# Reshaping a nanobody against a DUF559 protein

A tryptophan in a loop marks the site explored here, on a DUF559 domain-containing protein from Alphaproteobacteria. The starting nanobody gathers side chains around its broad ring, while CDR3 reaches toward a nearby strand and helix.

The target sequence: MRSGQTMAEAALWNLLRGRRLDGLKFRRQTPIGNYIADFVCLWPRLVIEADGGSHQNPEYDARRDAWFEAQGFKVLRFDNETCIHNPAFVRETIRKALR

The starting nanobody: QVQLQESGGGLVQAGGSLRLSCAASGSISSIDVMGWYRQAPGKQRELLASINNDGDTAYADSVKDRFTISRDNAKNTVYLQINSLKPEDTAVYYCNSLNLDDEGTLDIYWGQGTQVTVSS

Predicted complex (target, then binder):
Amino acid sequence: MRSGQTMAEAALWNLLRGRRLDGLKFRRQTPIGNYIADFVCLWPRLVIEADGGSHQNPEYDARRDAWFEAQGFKVLRFDNETCIHNPAFVRETIRKALR
Amino acid sequence: QVQLQESGGGLVQAGGSLRLSCAASGSISSIDVMGWYRQAPGKQRELLASINNDGDTAYADSVKDRFTISRDNAKNTVYLQINSLKPEDTAVYYCNSLNLDDEGTLDIYWGQGTQVTVSS
Repeated sequence: MRSGQTMAEAALWNLLRGRRLDGLKFRRQTPIGNYIADFVCLWPRLVIEADGGSHQNPEYDARRDAWFEAQGFKVLRFDNETCIHNPAFVRETIRKALR
Repeated sequence: QVQLQESGGGLVQAGGSLRLSCAASGSISSIDVMGWYRQAPGKQRELLASINNDGDTAYADSVKDRFTISRDNAKNTVYLQINSLKPEDTAVYYCNSLNLDDEGTLDIYWGQGTQVTVSS
């Protein structure tokens, strides 16, 4: 049985792949600086993370997010339940962040 | 390694125009997106305009009727035409590139910035 994190990442990728969301091109597991982004769009600049509560601590996540934001990226995090069971909320949240 | 050098900033009266340039050098074949940002004192850096390898452009709503990004591939240079300037446009303007390397790593490069000052 897949872990919740793996299922969440697969659910997000199903939403994002092939320019399915508003023609946006996302790449998976992209190394950027000292980090690896779960999903990144270069145009517009957006990072999306499946956050299953497995992150190391809130301080690390804050430093990571601040670094991406300093590079001009918006950062969105979705918990595993949301990724798997509420794709409509994910789509709308992304659209609102890009308005 | 990519180096970005901005130019074209300066002092201009309100209502005036400037053309900013960003010349790219080095390993430029890996550049996927170039963009212009600005940062006023005490404010966060904001994205103004972007251009990709296909020539598609995008603009922030705040500037899209006054600013135009364009590209001269022969010179490896991206331009930002900034028209109808207002004192609130005063900021350091930065050029930026997003580069995918052969290993799939995204590299990010910033220029040093060029000052634009708009007098009232």

All structures and binding changes here are computed predictions, not measurements. Numbering runs sequentially along each chain, without an antibody scheme. Mutations are always in the nanobody, and each candidate is built from and compared with the best design so far, the template.

## Thr57Ile, Ala58Val and Ile108Val

In CDR2, Thr57 grazes target Trp43 and Ala58 rests against it; in CDR3, Ile108 meets target Ile32 and Gln71. Is predicted binding preserved? Yes, essentially, and the template stays. The shorter Val108 loses Ile32, while the CDR2 replacements find nothing new.

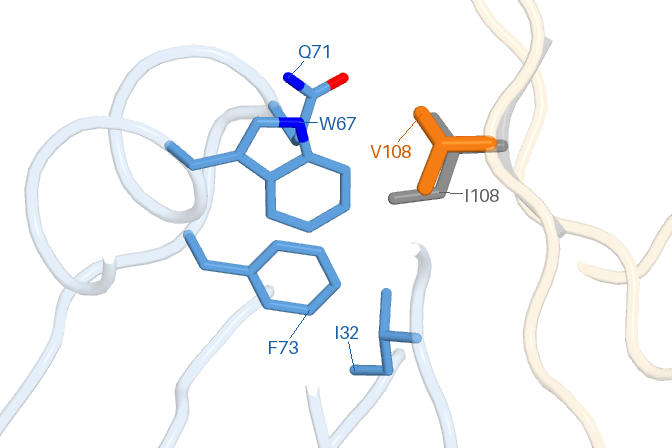
Ile108Val, old side chain gray and new orange, with target Ile32, Trp67, Gln71 and Phe73 in blue. These views use one predicted model apiece and draw its polar contacts as dashes; only those that persist from model to model count as bonds in the text.

## Ala58Leu

Ala58 offers target Trp43 only a methyl group. Is predicted binding better with leucine, or not? Better, yes, and this becomes the template. Leu58 keeps Trp43 and adds target Pro44, so its length probably buries nonpolar surface that alanine and valine cannot reach.

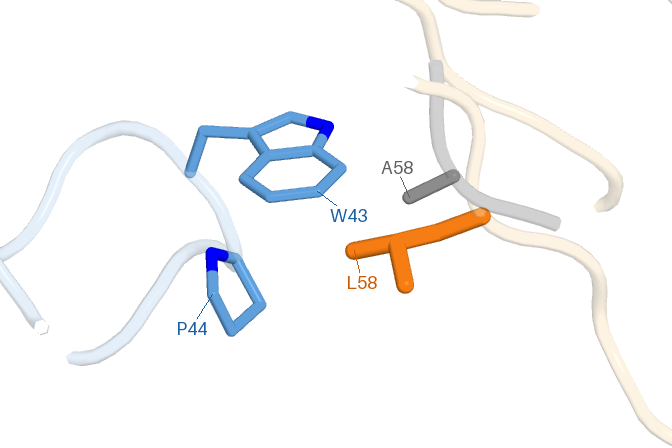
Ala58Leu with target Trp43 and Pro44.

## Asp32Tyr, Ser50Pro and Ile108Lys

CDR1's Asp32 touches target Leu42, CDR2's Ser50 touches Trp43, and Ile108 meets Ile32 and Gln71. Would this candidate outcompete the template? No, it is predicted to lose heavily. Its placement on the target is too uncertain to read contacts from. Proline may distort the backbone, or lysine may bring charge into a greasy patch.

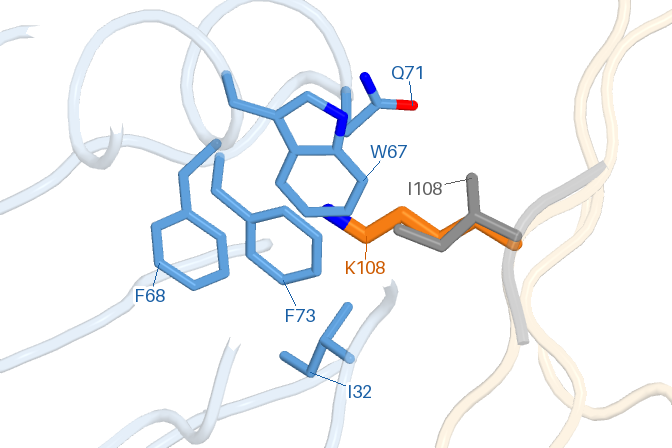
Ile108Lys laid onto the earlier design's pose, with target Ile32, Gln71 and Phe73.

## Asp56Gln and Gly104Arg

Asp56 in CDR2 lies against target Trp43, and Gly104 in CDR3 skims Thr30 and Pro31. Would this candidate bind more strongly or more weakly? More weakly, the prediction says. Both positions keep their contacts, but nanobody Thr105 leaves Pro31, perhaps because replacing a flexible glycine shifts the loop.

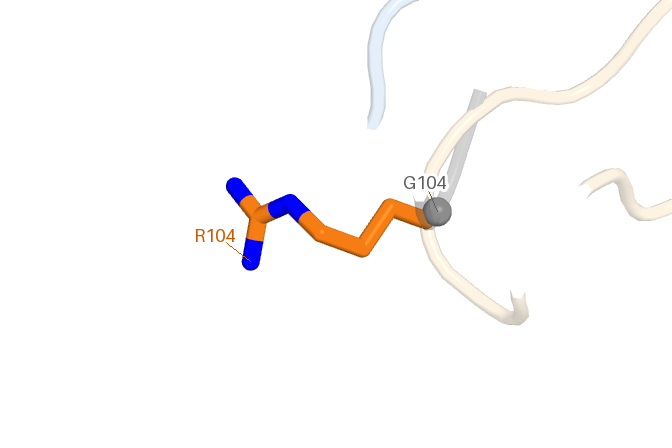
Gly104Arg, with no target residue close enough to draw.

## Gly35Lys and Ser50Asp

Gly35 in CDR1 just reaches target Arg45, and Ser50 sits against Trp43. Does predicted binding survive? No, it is greatly reduced. Asp50 forms a salt bridge with Arg45, and Lys35 hydrogen-bonds to target Gln71's backbone. However, Lys35 also crowds Arg45 with a like charge, and nanobody Tyr37 loses its hydrogen bond there, which may outweigh the gains.

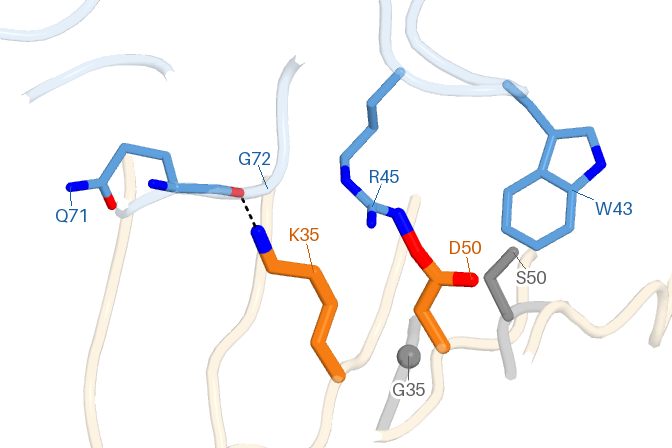
Gly35Lys and Ser50Asp with target Trp43, Arg45 and Gln71.

## Asn96Asp and Gly104Tyr

Asn96 in CDR3 hydrogen-bonds to target Arg45, while Gly104 brushes Thr30 and Pro31. Is modelled binding better, or not? It is worse. Asp96 makes a salt bridge to Arg45, and Tyr104 adds no contact. Burying a charge or losing glycine's flexibility could be the cost.

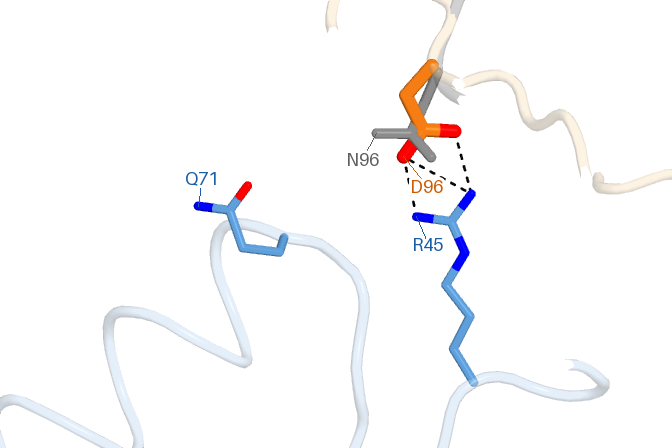
Asn96Asp with target Arg45 and Gln71.

## Asn52Met

Asn52 in CDR2 leans on target Trp43. Would the methionine version outcompete the template? No, it is expected to lose by a wide margin. Met52 still meets Trp43, while nanobody Leu98 loses target Phe73. The long side chain may nudge the interface, though the contacts hardly explain so large a drop.

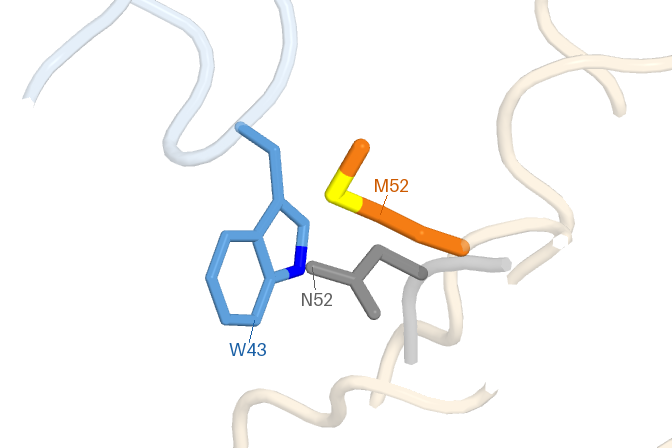
Asn52Met with target Trp43.

## Thr105Arg, Leu106Ala and Asp107Asn

In CDR3, Thr105 touches target Pro31, Leu106 shares a backbone hydrogen bond with Pro31 and contacts Ile32, Leu42 and Phe73, and Asp107 has no lasting partner. Stronger or weaker? Much stronger, by prediction, and all three mutations enter the template.

Arg105 adds a hydrogen bond to target Gly33's backbone. Ala106 gives up only Phe73, which nanobody Ile108 picks up, and Asn107 stays unengaged. CDR1 loses target Leu42, and nanobody Tyr37 no longer presses against target Arg45. Firmer anchoring along the target strand may explain the gain, but no mutation can take sole credit.

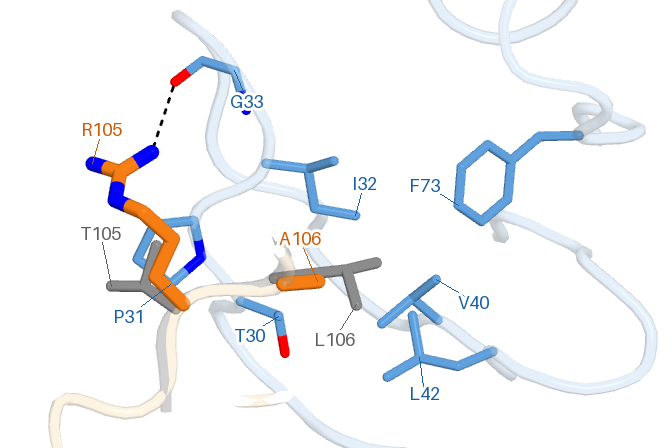
Leu106Ala and Thr105Arg with target Pro31, Ile32, Gly33, Leu42 and Phe73.

## Leu100Asn and Arg105Lys

Leu100 in CDR3 spans target Arg27 and Leu42, and Arg105 holds Pro31 and Gly33. Is predicted binding preserved? No, it falls sharply. Asn100 hydrogen-bonds to Arg27 but drops Leu42, and Lys105 loses the Gly33 bond. Lysine keeps the charge but probably lacks arginine's reach and geometry.

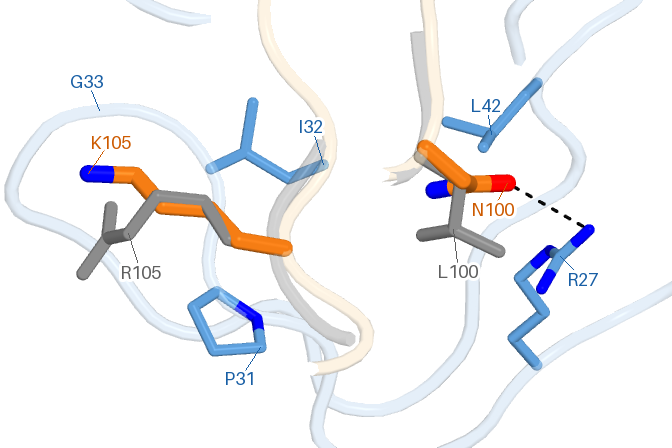
Arg105Lys and Leu100Asn with target Arg27, Pro31, Gly33 and Leu42.

## Val33Leu, Asp56Leu and Asn96Glu

Nanobody Val33 and Asp56 flank target Trp43, and Asn96 bonds to Arg45. Is computed binding better, or not? No, it is worse. Both leucines keep Trp43, and Glu96 forms a salt bridge with Arg45. Again an acid at 96 accompanies a loss, hinting that a neutral partner suits Arg45 better.

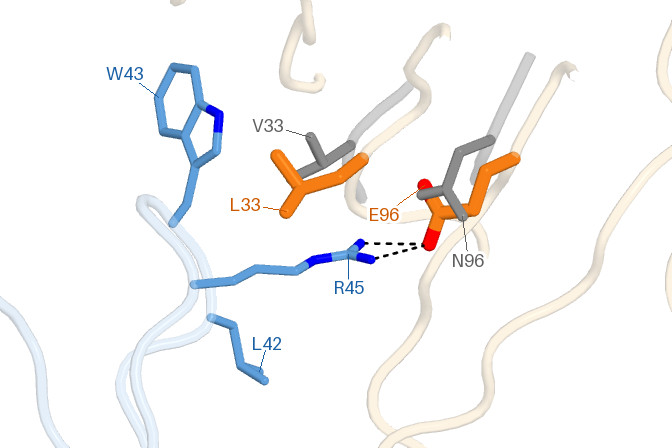
Val33Leu and Asn96Glu with target Leu42, Trp43 and Arg45.

## Ser50Tyr and Ile51Phe

In this template Ser50 hydrogen-bonds to target Trp43, which its neighbour Ile51 only grazes. Would this candidate outcompete the template? No, it is predicted to trail far behind. Tyr50 contacts Trp43 and Pro44 but lacks the hydrogen bond, and nanobody Ala106 loses target Leu42. The added rings may be too bulky.

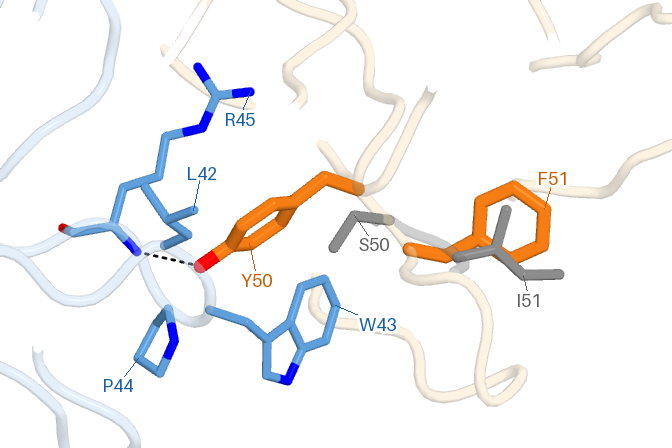
Ser50Tyr and Ile51Phe with target Leu42, Trp43, Pro44 and Arg45.

## Leu100Phe and Ile108Val

Leu100 covers target Arg27 and Leu42, and Ile108 rests on Phe73. Would this make a stronger or a weaker binder? Weaker, the model suggests. Phe100 adds target Thr30 and Val40, Val108 trades Phe73 for Ile32 and Gln71, and nanobody Ala106 loses Leu42. Despite further gains by nanobody Tyr37 and Leu98, the rearranged fit seems poorer.

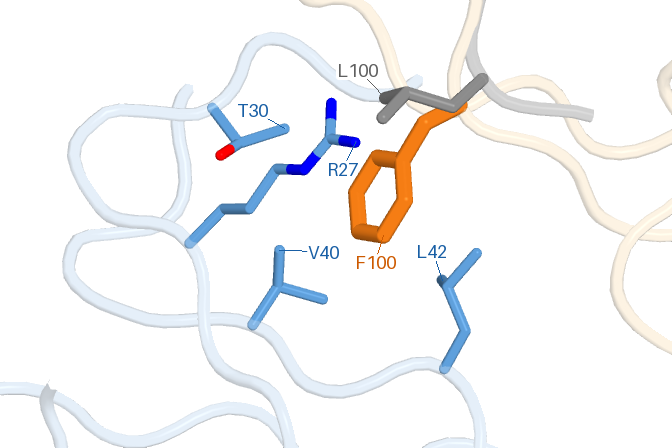
Leu100Phe with target Arg27, Thr30, Val40 and Leu42.

## Leu98Ile, Arg105Lys and Ile108Asn

Leu98 in CDR3 touches target Leu42 and Arg45, Arg105 bonds to Gly33, and Ile108 meets Phe73. Does predicted binding hold up? No, it drops steeply. Ile98 keeps its partners and Asn108 hydrogen-bonds to target Arg45 and Gln71, but the Gly33 bond and Phe73 contact go, as does nanobody Ala106's hold on Leu42. New polar bonds apparently cannot repay those losses.

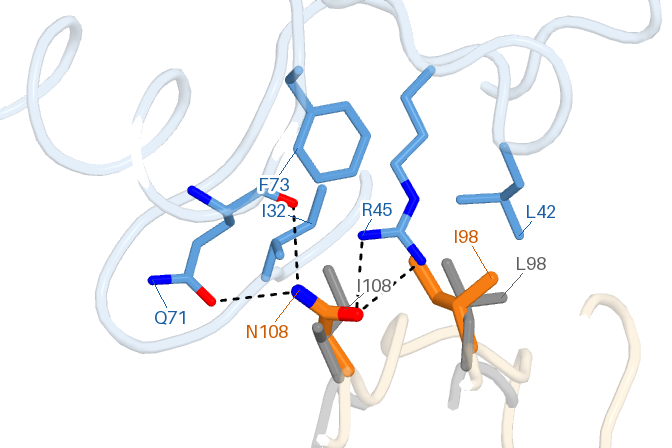
Ile108Asn and Leu98Ile with target Leu42, Arg45, Gln71 and Phe73.

## Asp56Gln

Asp56 borders target Trp43. Is predicted binding better with glutamine alone? Not better, but about the same, so the template stays. Gln56 keeps the contact, suggesting the charge is dispensable. That points to Gly104Arg as the liability in their earlier pairing, although the template has since changed.

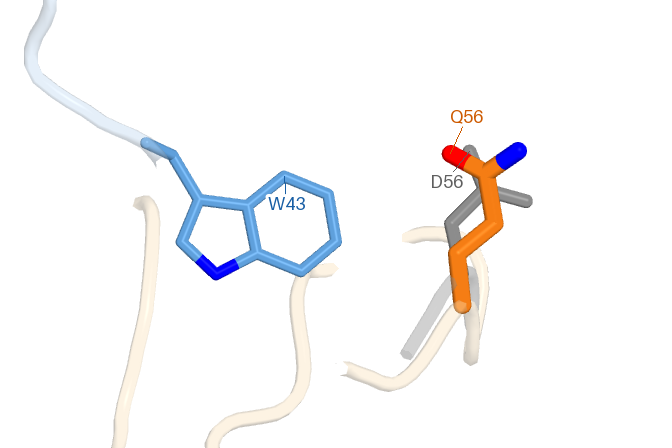
Asp56Gln with target Trp43.

## Gly104His, Arg105Tyr and Ala106Gly

Gly104 skims target Thr30 and Pro31, Arg105 bonds to Gly33, and Ala106 nestles against Ile32 and Leu42. Would this candidate outcompete the template? No, it is expected to lose badly. His104 stays peripheral, Tyr105 loses Gly33, and Gly106 retains only its backbone bond to Pro31. The loop probably sheds both polar and nonpolar anchors.

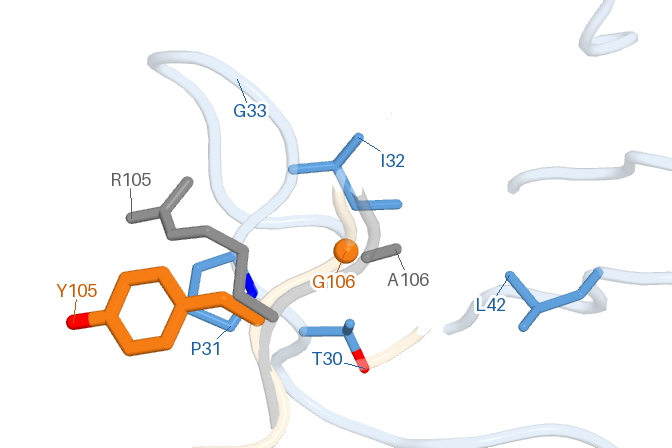
Ala106Gly and Arg105Tyr with target Pro31, Ile32, Gly33 and Leu42.

## Ser97Asp, Leu98Phe and Ile108Arg

Ser97 in CDR3 brushes target Arg45, Leu98 contacts Leu42 and Arg45, and Ile108 touches Phe73. Stronger or weaker? Far weaker, by prediction. No reliable arrangement of the complex emerges, so it is only a guess that charge and bulk disrupt this largely nonpolar patch.

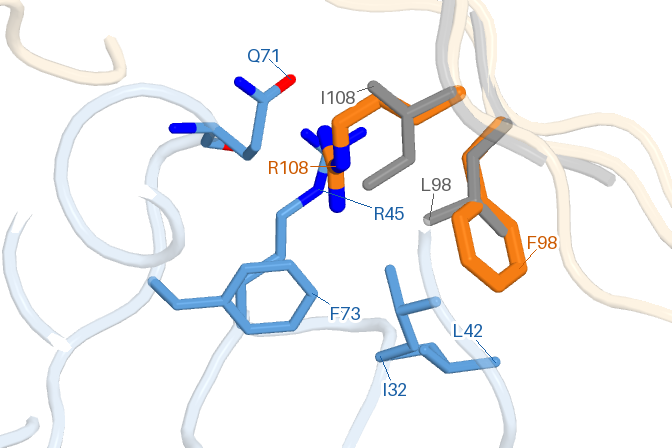
Leu98Phe and Ile108Arg laid onto the earlier design's pose, with target Leu42, Arg45 and Phe73.

## Asn52Ile and Ser97Phe

Asn52 sits against target Trp43, and Ser97 scarcely reaches Arg45. Is predicted binding preserved? Preserved and improved, so both mutations join the template. Ile52 keeps Trp43, Phe97 makes no consistent target contact, and nanobody Ile108 gains target Gln71. Compact, branched isoleucine may suit the ring better than methionine, or Phe97 may help indirectly by shaping CDR3.

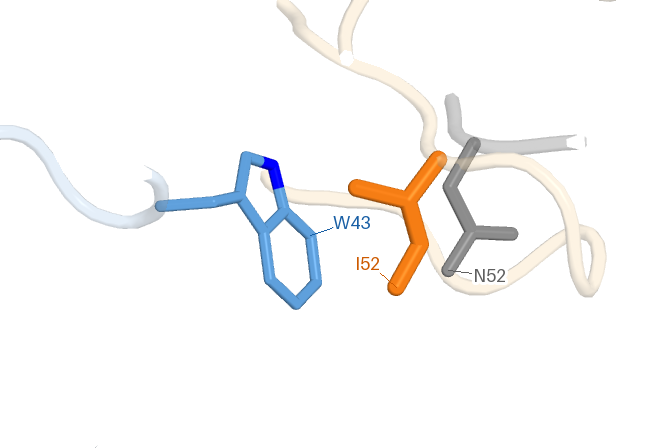
Asn52Ile with target Trp43.

## Thr57Ser, Ala106Gly and Ile108Leu

Thr57 grazes target Trp43, Ala106 meets Ile32 and Leu42, and Ile108 touches Gln71 and Phe73. Is modelled binding better, or not? It is far worse. Ser57 still grazes Trp43, but Gly106 loses Ile32 and Leu42, and Leu108 loses Phe73. Even modest substitutions appear to loosen this nonpolar cluster.

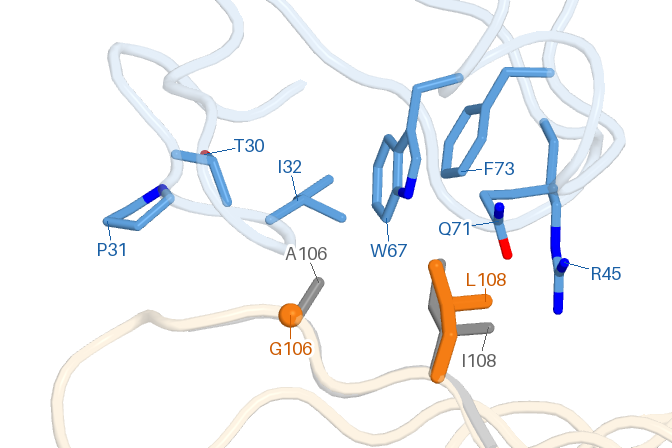
Ala106Gly and Ile108Leu with target Pro31, Ile32, Gln71 and Phe73.

## What this target wants

The best design carries Asn52Ile, Ala58Leu, Ser97Phe, Thr105Arg, Leu106Ala and Asp107Asn. It is predicted to bind far better than the start, with a confidently modelled interface.

Its sequence: QVQLQESGGGLVQAGGSLRLSCAASGSISSIDVMGWYRQAPGKQRELLASIINDGDTLYADSVKDRFTISRDNAKNTVYLQINSLKPEDTAVYYCNFLNLDDEGRANIYWGQGTQVTVSS

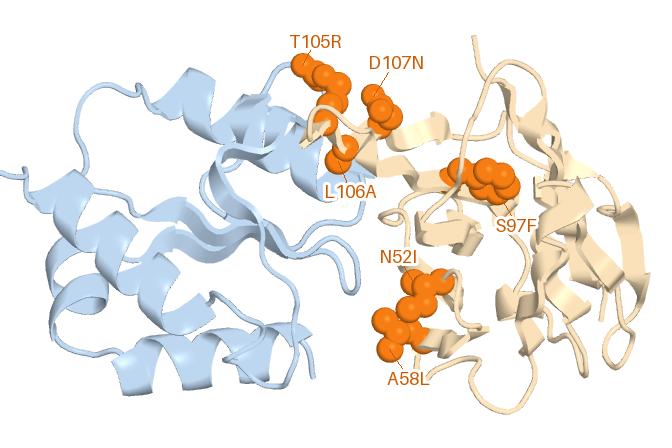
The final complex, target pale blue and nanobody pale orange, with side chains that differ from the start as orange spheres.

Around target Trp43, the predictions favor a mostly nonpolar cradle of nanobody Val33, Ile52 and Leu58, the last long enough to reach target Pro44. A small, hydrogen-bonding Ser50 completes it, while position 56 accepts aspartate or glutamine.

At target Arg45 they favor neutral hydrogen bonds from nanobody Tyr37 and Asn96, and framework Trp110 bonds to target Gln71. In CDR3, they favor glycine at 104, arginine at 105 to reach target Gly33's backbone, and alanine at 106, whose backbone pairs with target Pro31. The aliphatic Leu98, Leu100, Ala106 and Ile108 together cover target Ile32, Leu42 and Phe73.

The predictions disfavor new charges beside target Arg45, methionine at nanobody position 52, bulk at 50 or 104, glycine at 106, and polar side chains at 108. Most of these lessons come from combined mutations, so they are best read as tendencies.